# Changes to a minibinder against a VapC family toxin

The target is a type II toxin-antitoxin system VapC family toxin from Cryptosporangium phraense.

Target sequence: MREVVVLDTNVASDLFVRRTLPRQVSEALRGASTAITFVTVGELTKWTDLRNWGSARRNQLEGWLSRHEHLEPDDAVAVTWGHLAAAAIRRGRKVSENDTWIAACCLVDGVPLATLNMKDFVGFARYHGLDLRGVEEAEELDQ

Starting binder sequence: MIELNPKEYKKVRAKVVKRAKSVVEKVKAKSGKEAKKIYNDEMRKVDSAMNKYGMRDDLELLSLDDEIYDYLESQ

Modelled complex:
Amino acid sequence: MREVVVLDTNVASDLFVRRTLPRQVSEALRGASTAITFVTVGELTKWTDLRNWGSARRNQLEGWLSRHEHLEPDDAVAVTWGHLAAAAIRRGRKVSENDTWIAACCLVDGVPLATLNMKDFVGFARYHGLDLRGVEEAEELDQ
Amino acid sequence: MIELNPKEYKKVRAKVVKRAKSVVEKVKAKSGKEAKKIYNDEMRKVDSAMNKYGMRDDLELLSLDDEIYDYLESQ
């Protein structure tokens, strides 16, 4: 009876490298079954290619990814994506296509999303019912 | 994500790269829990800036992150 919580790509990346997550995110994951979307698999794969990782590090990532449930894309997700994308355009909001895919997966399955980038997903939560859990990390360029 | 014109992008990118290089230096000046704490606290802020300004695929920034990862794994 464990709640399923989807990791966005940055949360998944942080967990893989064993970074300490902010309390709000770690609390959302406590006792939860974690899941990732096909988008996150793709984004992490892209980064391993950009970094030219060897087979050993790629195998470590592949093994780690296999420990999570994977949300598969299908026509329901694609239709939902189209609705979300069009609605964002009508609100004058520019949103990442990949973040829209992640949100669509979560909405079709009715599961919450854990994120370090709340602002990227707040429109999906406010207008479309995405259960959003997490924090917005501050950036500090002027220190 | 904030879209910057090319001149502004170049300036912001230079700041992000400088900060990432500073994190590498600080992490390598420490070991164990201290090094991991610096990585957790400061590189996360760099990651936030990379996300905000659309720099998640920047090869130099990715290489600097790998440098930290390799250092921490060698401990």

Every structure and binding outcome here comes from computation rather than measurement.

## 1. Mutant R44N/Y53L/R56N

In this binder, R44N/Y53L/R56N is predicted to reduce binding sharply. In the starting design, R44 on helix 2 hydrogen-bonds to the backbone of target T20 and rests against P22 and E137. Binder Y53 grazes target E139 and L141, while R56, in the following loop, contacts target W47 and forms a salt bridge with E43. The mutant has no reliable pose, and the loss cannot be assigned to one change. The starting design remains the incumbent, the best so far.

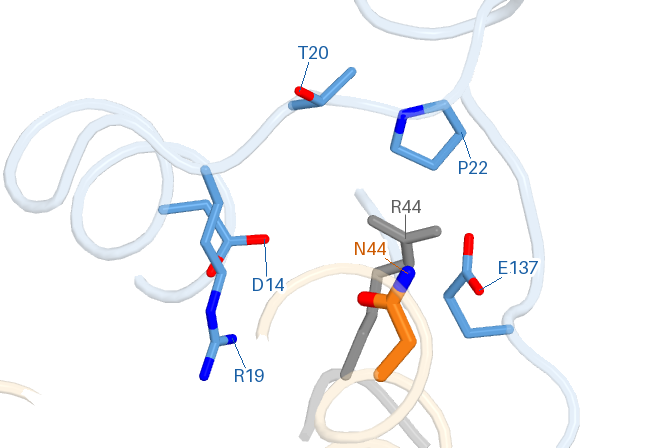
R44N, overlaid on the earlier pose, with the old side chain in gray, the new one in orange and target D14, R19, T20, P22 and E137 in blue. The close-ups each come from a single predicted structure, whose polar contacts are dashed; the text counts only contacts that most of the models share.

## 2. Mutant R44V/A49R/R56L

R44V/A49R/R56L is expected to strongly disfavor complex formation. The same two binder arginines become hydrophobic, and the small A49, which lies against target L141, becomes long and charged. Lost polar contacts or crowding could be responsible, but the modelled complex is too uncertain to tell.

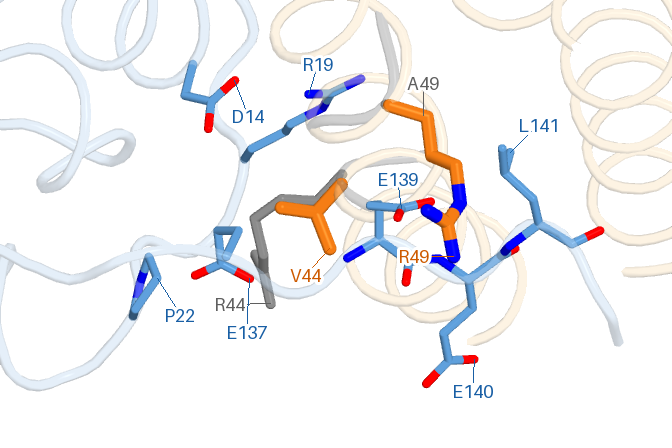
R44V and A49R, overlaid on the earlier pose, with target D14, R19, P22, E137 and L141.

## 3. Mutant K52N/L59E

For K52N/L59E, the predicted binding verdict is favorable. On binder helix 2, K52 forms a salt bridge with target E139, whereas N52 hydrogen-bonds to both E139 and K119. A neutral amide can donate and accept hydrogen bonds, which may suit a patch bearing both charges. On helix 3, E59 keeps the contact that leucine makes with target L50. Neither change is tested alone, and both are carried forward.

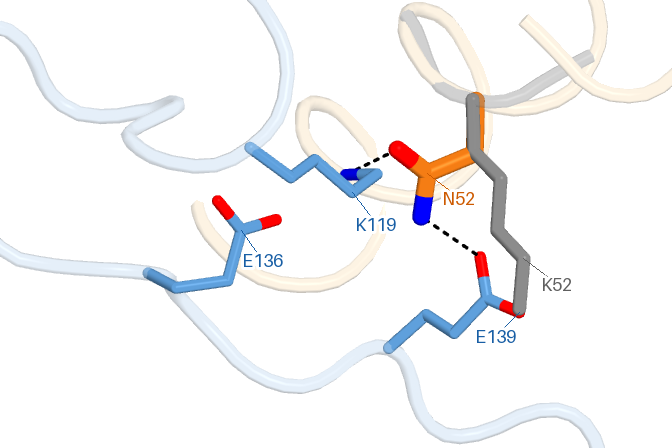
K52N with target K119, E136 and E139.

## 4. Mutant R44E

In this binder, R44E greatly reduces predicted binding. The incumbent's R44 pairs with target D14, hydrogen-bonds to the T20 backbone and lies against R19, P22 and E137. Glutamate retains only the contact with E137. The lost interactions, together with a negative charge in acidic surroundings, probably account for the drop.

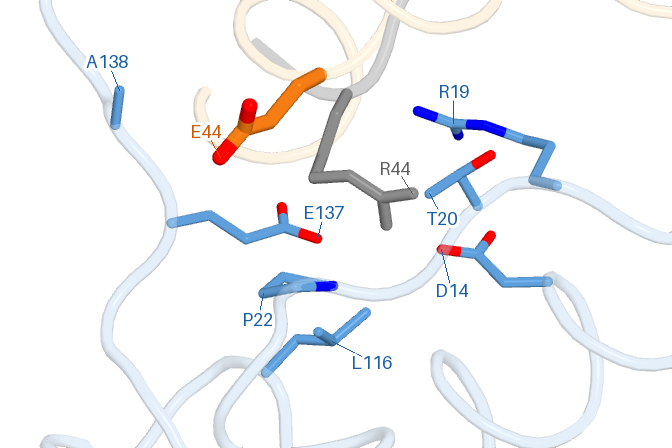
R44E with target D14, R19, T20, P22 and E137.

## 5. Mutant E3K/V16Q/D47N

E3K/V16Q/D47N is predicted to disfavor complex formation by a wide margin. In the incumbent, loop residue E3 lightly touches target K94, and V16 on helix 1 meets target L141. Binder D47 on helix 2 forms a salt bridge with target R19, despite lying close to the acidic D14. The changes reverse a charge, make a hydrophobic contact polar and remove the bridging carboxylate. No dependable pose emerges, and their separate effects are unknown.

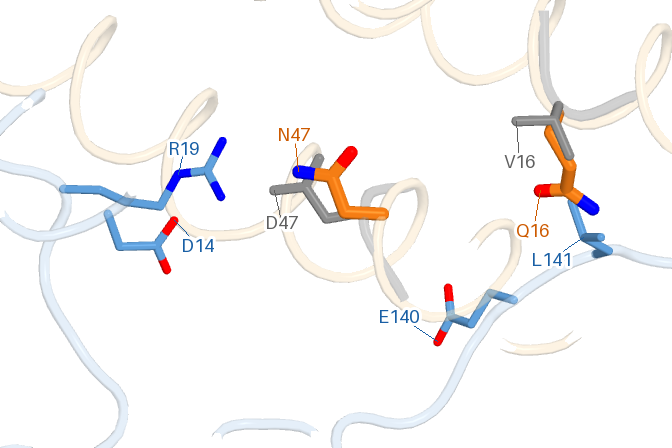
D47N and V16Q, overlaid on the earlier pose, with target D14, R19, E140 and L141.

## 6. Mutant R44N/R56D

For R44N/R56D, the computed verdict is strongly unfavorable. Asparagine at binder position 44 cannot keep the salt bridge to target D14. Binder R56 lies against target W47 and shares a backbone hydrogen bond with it, and a short aspartate would offer that ring less surface. Both explanations are tentative, because the mutant cannot be placed with confidence.

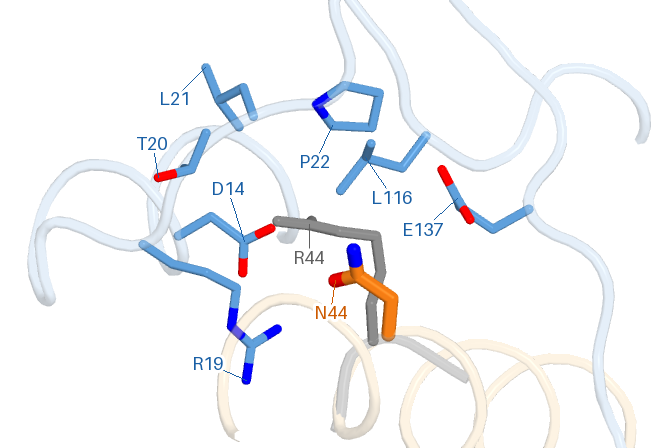
R44N, overlaid on the earlier pose, with target D14, R19, T20, P22 and E137.

## 7. Mutant Y39F/Y53M

In this binder, Y39F/Y53M leaves predicted binding essentially unaltered. On helix 2, F39 loses the tyrosine's hydrogen bond to target R19 but still lies against it and also reaches V17. Binder M53 only brushes target E139, whereas the incumbent's Y53 hydrogen-bonds to it and contacts L141. Neither hydroxyl appears essential, although opposing effects could cancel. The incumbent is retained.

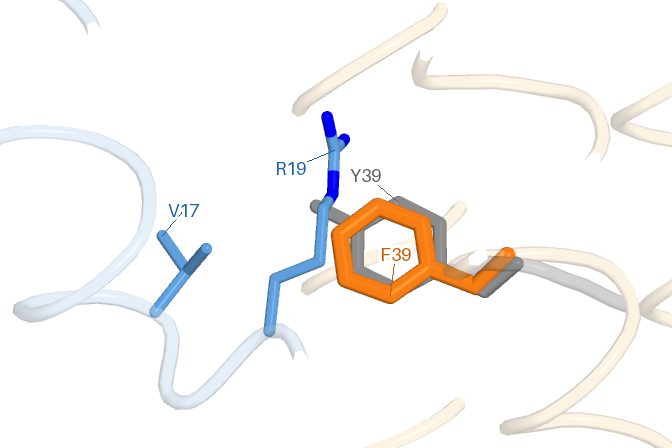
Y39F with target V17 and R19.

## 8. Mutant Y39L

Y39L is expected to favor complex formation. Leucine gives up the hydrogen bond to target R19 while staying in contact with that residue. Elsewhere, the binder's own R19 gains a hydrogen bond to the backbone of target E140, and binder N51 meets target N117. A smaller aliphatic side chain may let helix 2 settle better than an aromatic ring does. L39 is carried forward.

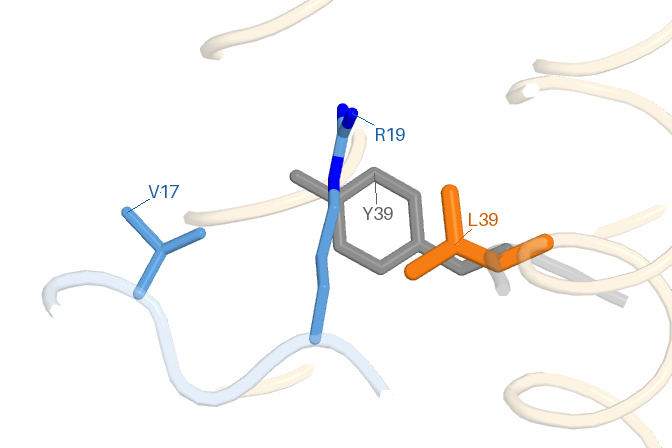
Y39L with target V17 and R19.

## 9. Mutant E73Q

For E73Q, the modelled binding verdict is favorable. Near the end of binder helix 3, E73 scarcely reaches target R57, whereas Q73 hydrogen-bonds to target R19. The pose shifts, bringing binder K36 against target T20 and binder L39 against target R18 and T20. In exchange, binder R44 loses its bonds to target D14 and T20, and binder R19 loses its bond to target E140. The gain may therefore reflect the new seating as much as the amide's own contact. This mutant becomes the incumbent.

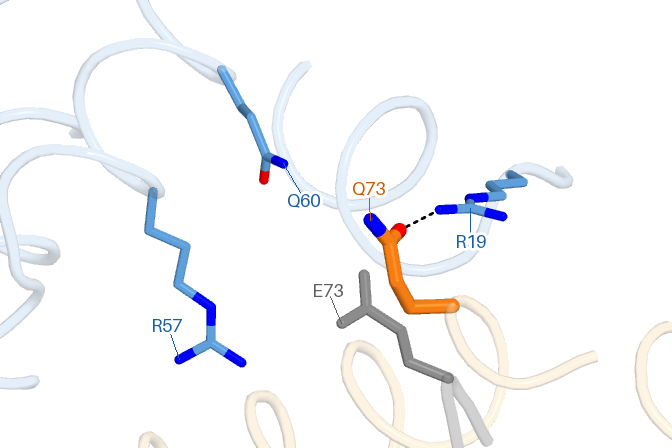
E73Q with target R19, R57 and Q60.

## 10. Mutant Y69G

In this binder, Y69G is predicted to weaken binding severely. Y69 on helix 3 lies against target F16, V17 and R57 and hydrogen-bonds to Q60. Glycine has no side chain to supply these contacts and also tends to destabilize helices. Either effect could explain why no credible pose is found.

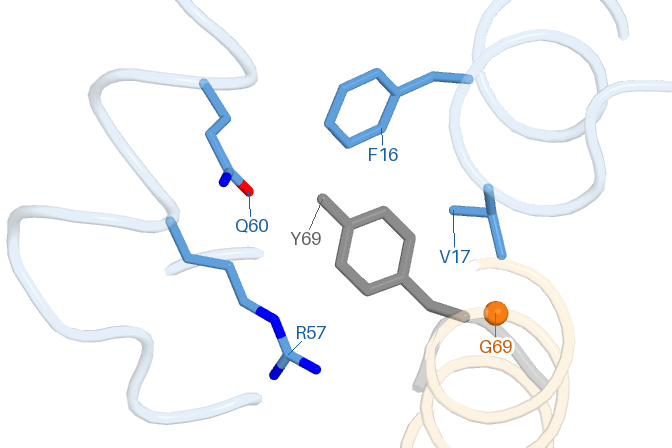
Y69G, overlaid on the earlier pose, with target F16, V17, R57 and Q60.

## 11. Mutant L39Y

The reversion L39Y is computed to strongly disfavor complex formation. Binder L39 contacts target R18 and T20, while tyrosine returns to target R19 and the pose shifts. Some earlier interactions reappear, including the salt bridge from binder R44 to target D14, but binder K36 leaves target T20 and binder N40 leaves target L21. The ring seems to fit poorly with close seating along this target loop, so leucine stays.

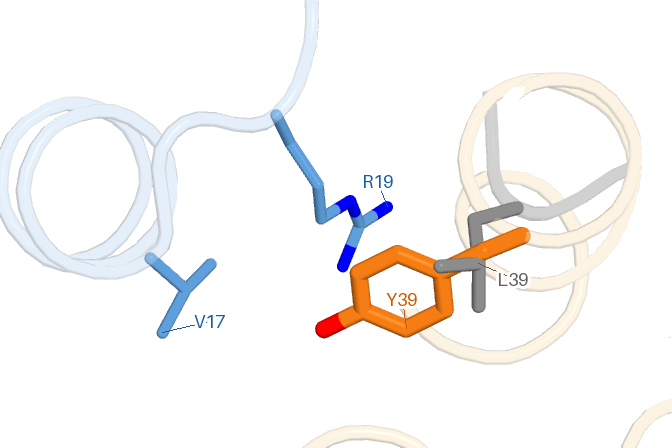
L39Y, with the old binder overlaid on the new pose, beside target V17 and R19.

## 12. Mutant R44N

For R44N alone, the predicted verdict is strongly unfavorable. The incumbent's R44 now only rests against target P22, yet replacing it leaves no trustworthy pose. Asparagine may be too short to span the gap, although that modest contact hardly explains so large a loss.

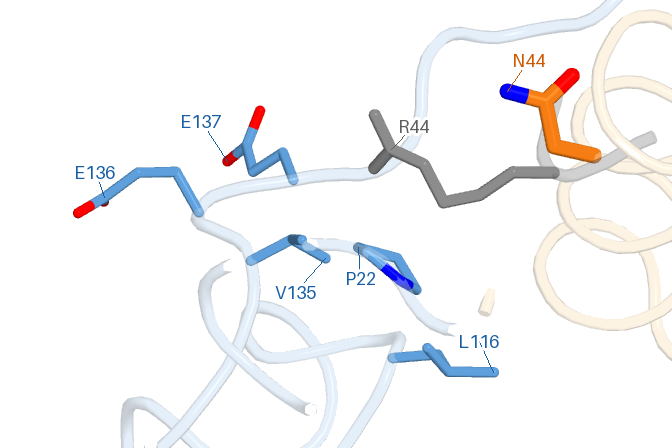
R44N with target P22, L116, V135, E136 and E137.

## 13. Mutant N52D

In this binder, N52D reduces modelled binding. The hydrogen bond to target K119 becomes a salt bridge, but the new carboxylate also sits close to target D120. The pose shifts, with binder K36 losing target T20 and binder L39 moving from target R18 and T20 to R19. Repulsion and poorer seating plausibly outweigh the added ion pair, and N52 is kept.

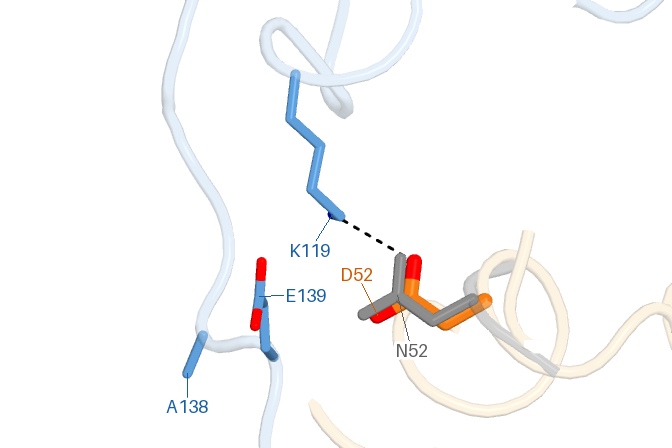
N52D with target K119, A138 and E139.

## 14. Mutant D65E

D65E is expected to disfavor complex formation heavily. D65 on binder helix 3 touches target V17 and forms salt bridges with R18 and R51. Glutamate carries the same charge, yet it makes no persistent target contact and the binder adopts a different pose. The extra methylene may put the carboxylate out of position for the two arginines.

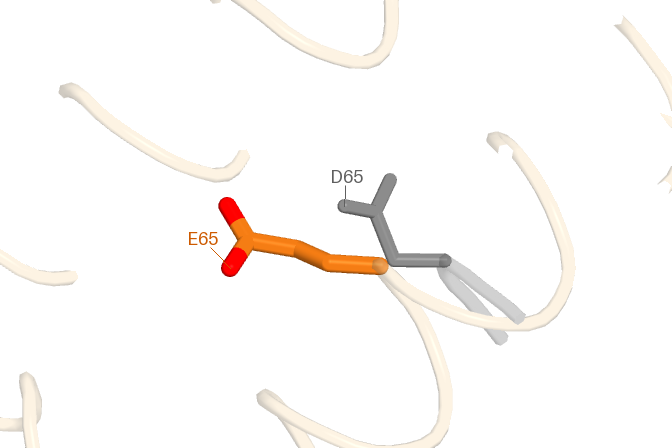
D65E, with the old binder overlaid on the new pose and no target residue near enough to draw.

## 15. Mutant R44Q/S48N/N51H

For R44Q/S48N/N51H, the computed binding verdict is favorable. All three changes lie on binder helix 2. Q44 keeps the contact with target P22 and adds a hydrogen bond to D14. Binder N48 rests on target E137, which serine hardly reaches, and H51 preserves the hydrogen bond to target D120 while adding contact with N117. Binder N52 also gains a hydrogen bond to target E140.

Glutamine at position 44 may supply the reach that asparagine and valine lack without the charge of glutamate, but its contribution is not isolated. All three changes are carried forward.

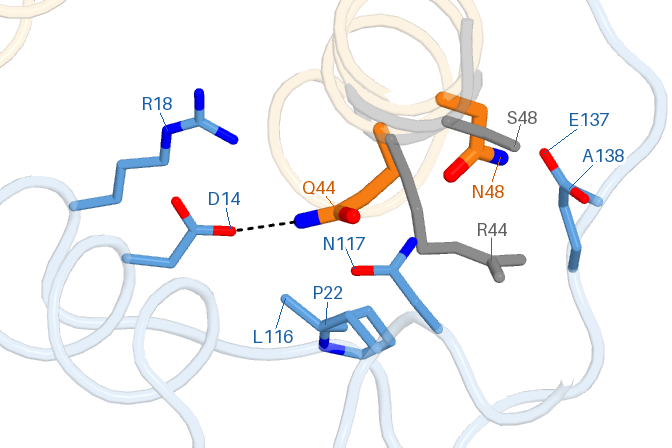
R44Q and S48N with target D14, R18, P22, N117 and E137.

## 16. Mutant R56E

In this binder, R56E is predicted to reduce binding greatly. The incumbent's R56 makes only glancing contact with target N10, W47 and N117, so its contacts do not explain why the mutant lacks a reliable pose. Its salt bridge to target E43 in the starting design suggests that a positive charge may be useful in this loop. The incumbent is unchanged.

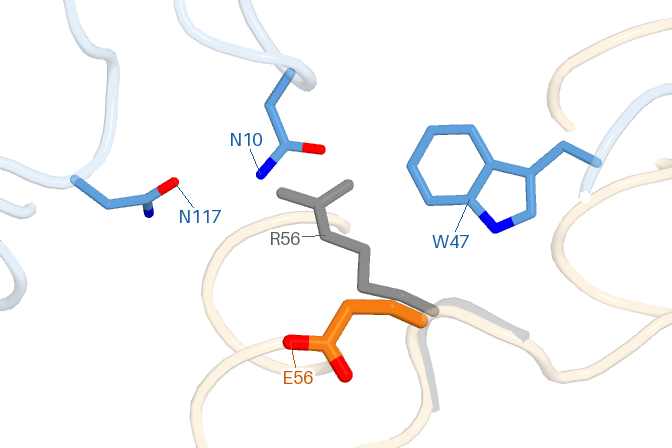
R56E, overlaid on the earlier pose, with target N10, W47 and N117.

## Final design and target preferences

The best design overall is mutant 15, which carries Y39L/R44Q/S48N/N51H/K52N/L59E/E73Q relative to the start. Its predicted binding is far better than that of the starting design, and its interface is modelled with confidence.

Final binder sequence: MIELNPKEYKKVRAKVVKRAKSVVEKVKAKSGKEAKKILNDEMQKVDNAMHNYGMRDDEELLSLDDEIYDYLQSQ

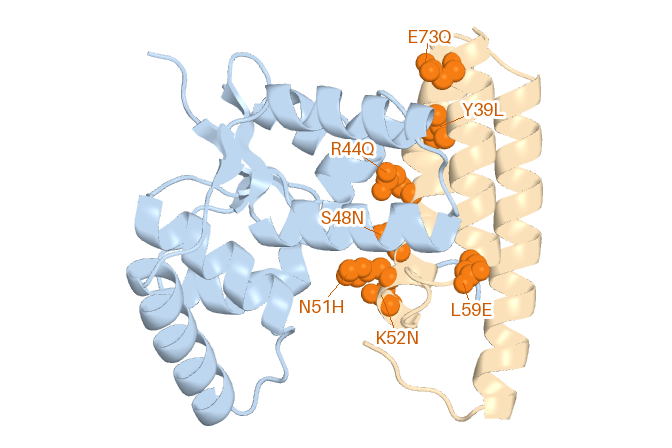
The final complex, with the target in pale blue, the binder in pale orange and the side chains that differ from the start as orange spheres.

The predictions favor an interface carried mainly by binder helices 2 and 3. On helix 3, the acids D65, D66 and D70 meet the basic patch of target R18, R51 and R57, with aspartate preferred to glutamate at 65. Binder Y69 supplies a large ring against target F16 and V17, and a neutral amide at 73 reaches target R19. Binder L62 and the loop residue D57 engage the surface around target W47 and L50, although they, like binder D66 and D70, are never varied.

On helix 2, the predictions favor leucine over tyrosine at 39, against target R18 and T20. They also favor polar, largely uncharged side chains at 44, 48, 51 and 52, facing target D14, N117, K119, D120 and E137, though most of that evidence comes from combined changes.

The models argue against an acid at binder position 44 or 52, a short side chain at 44 and glycine at 69. They also support keeping binder R56, since every mutant that replaces it fares far worse, even where its contacts look slight.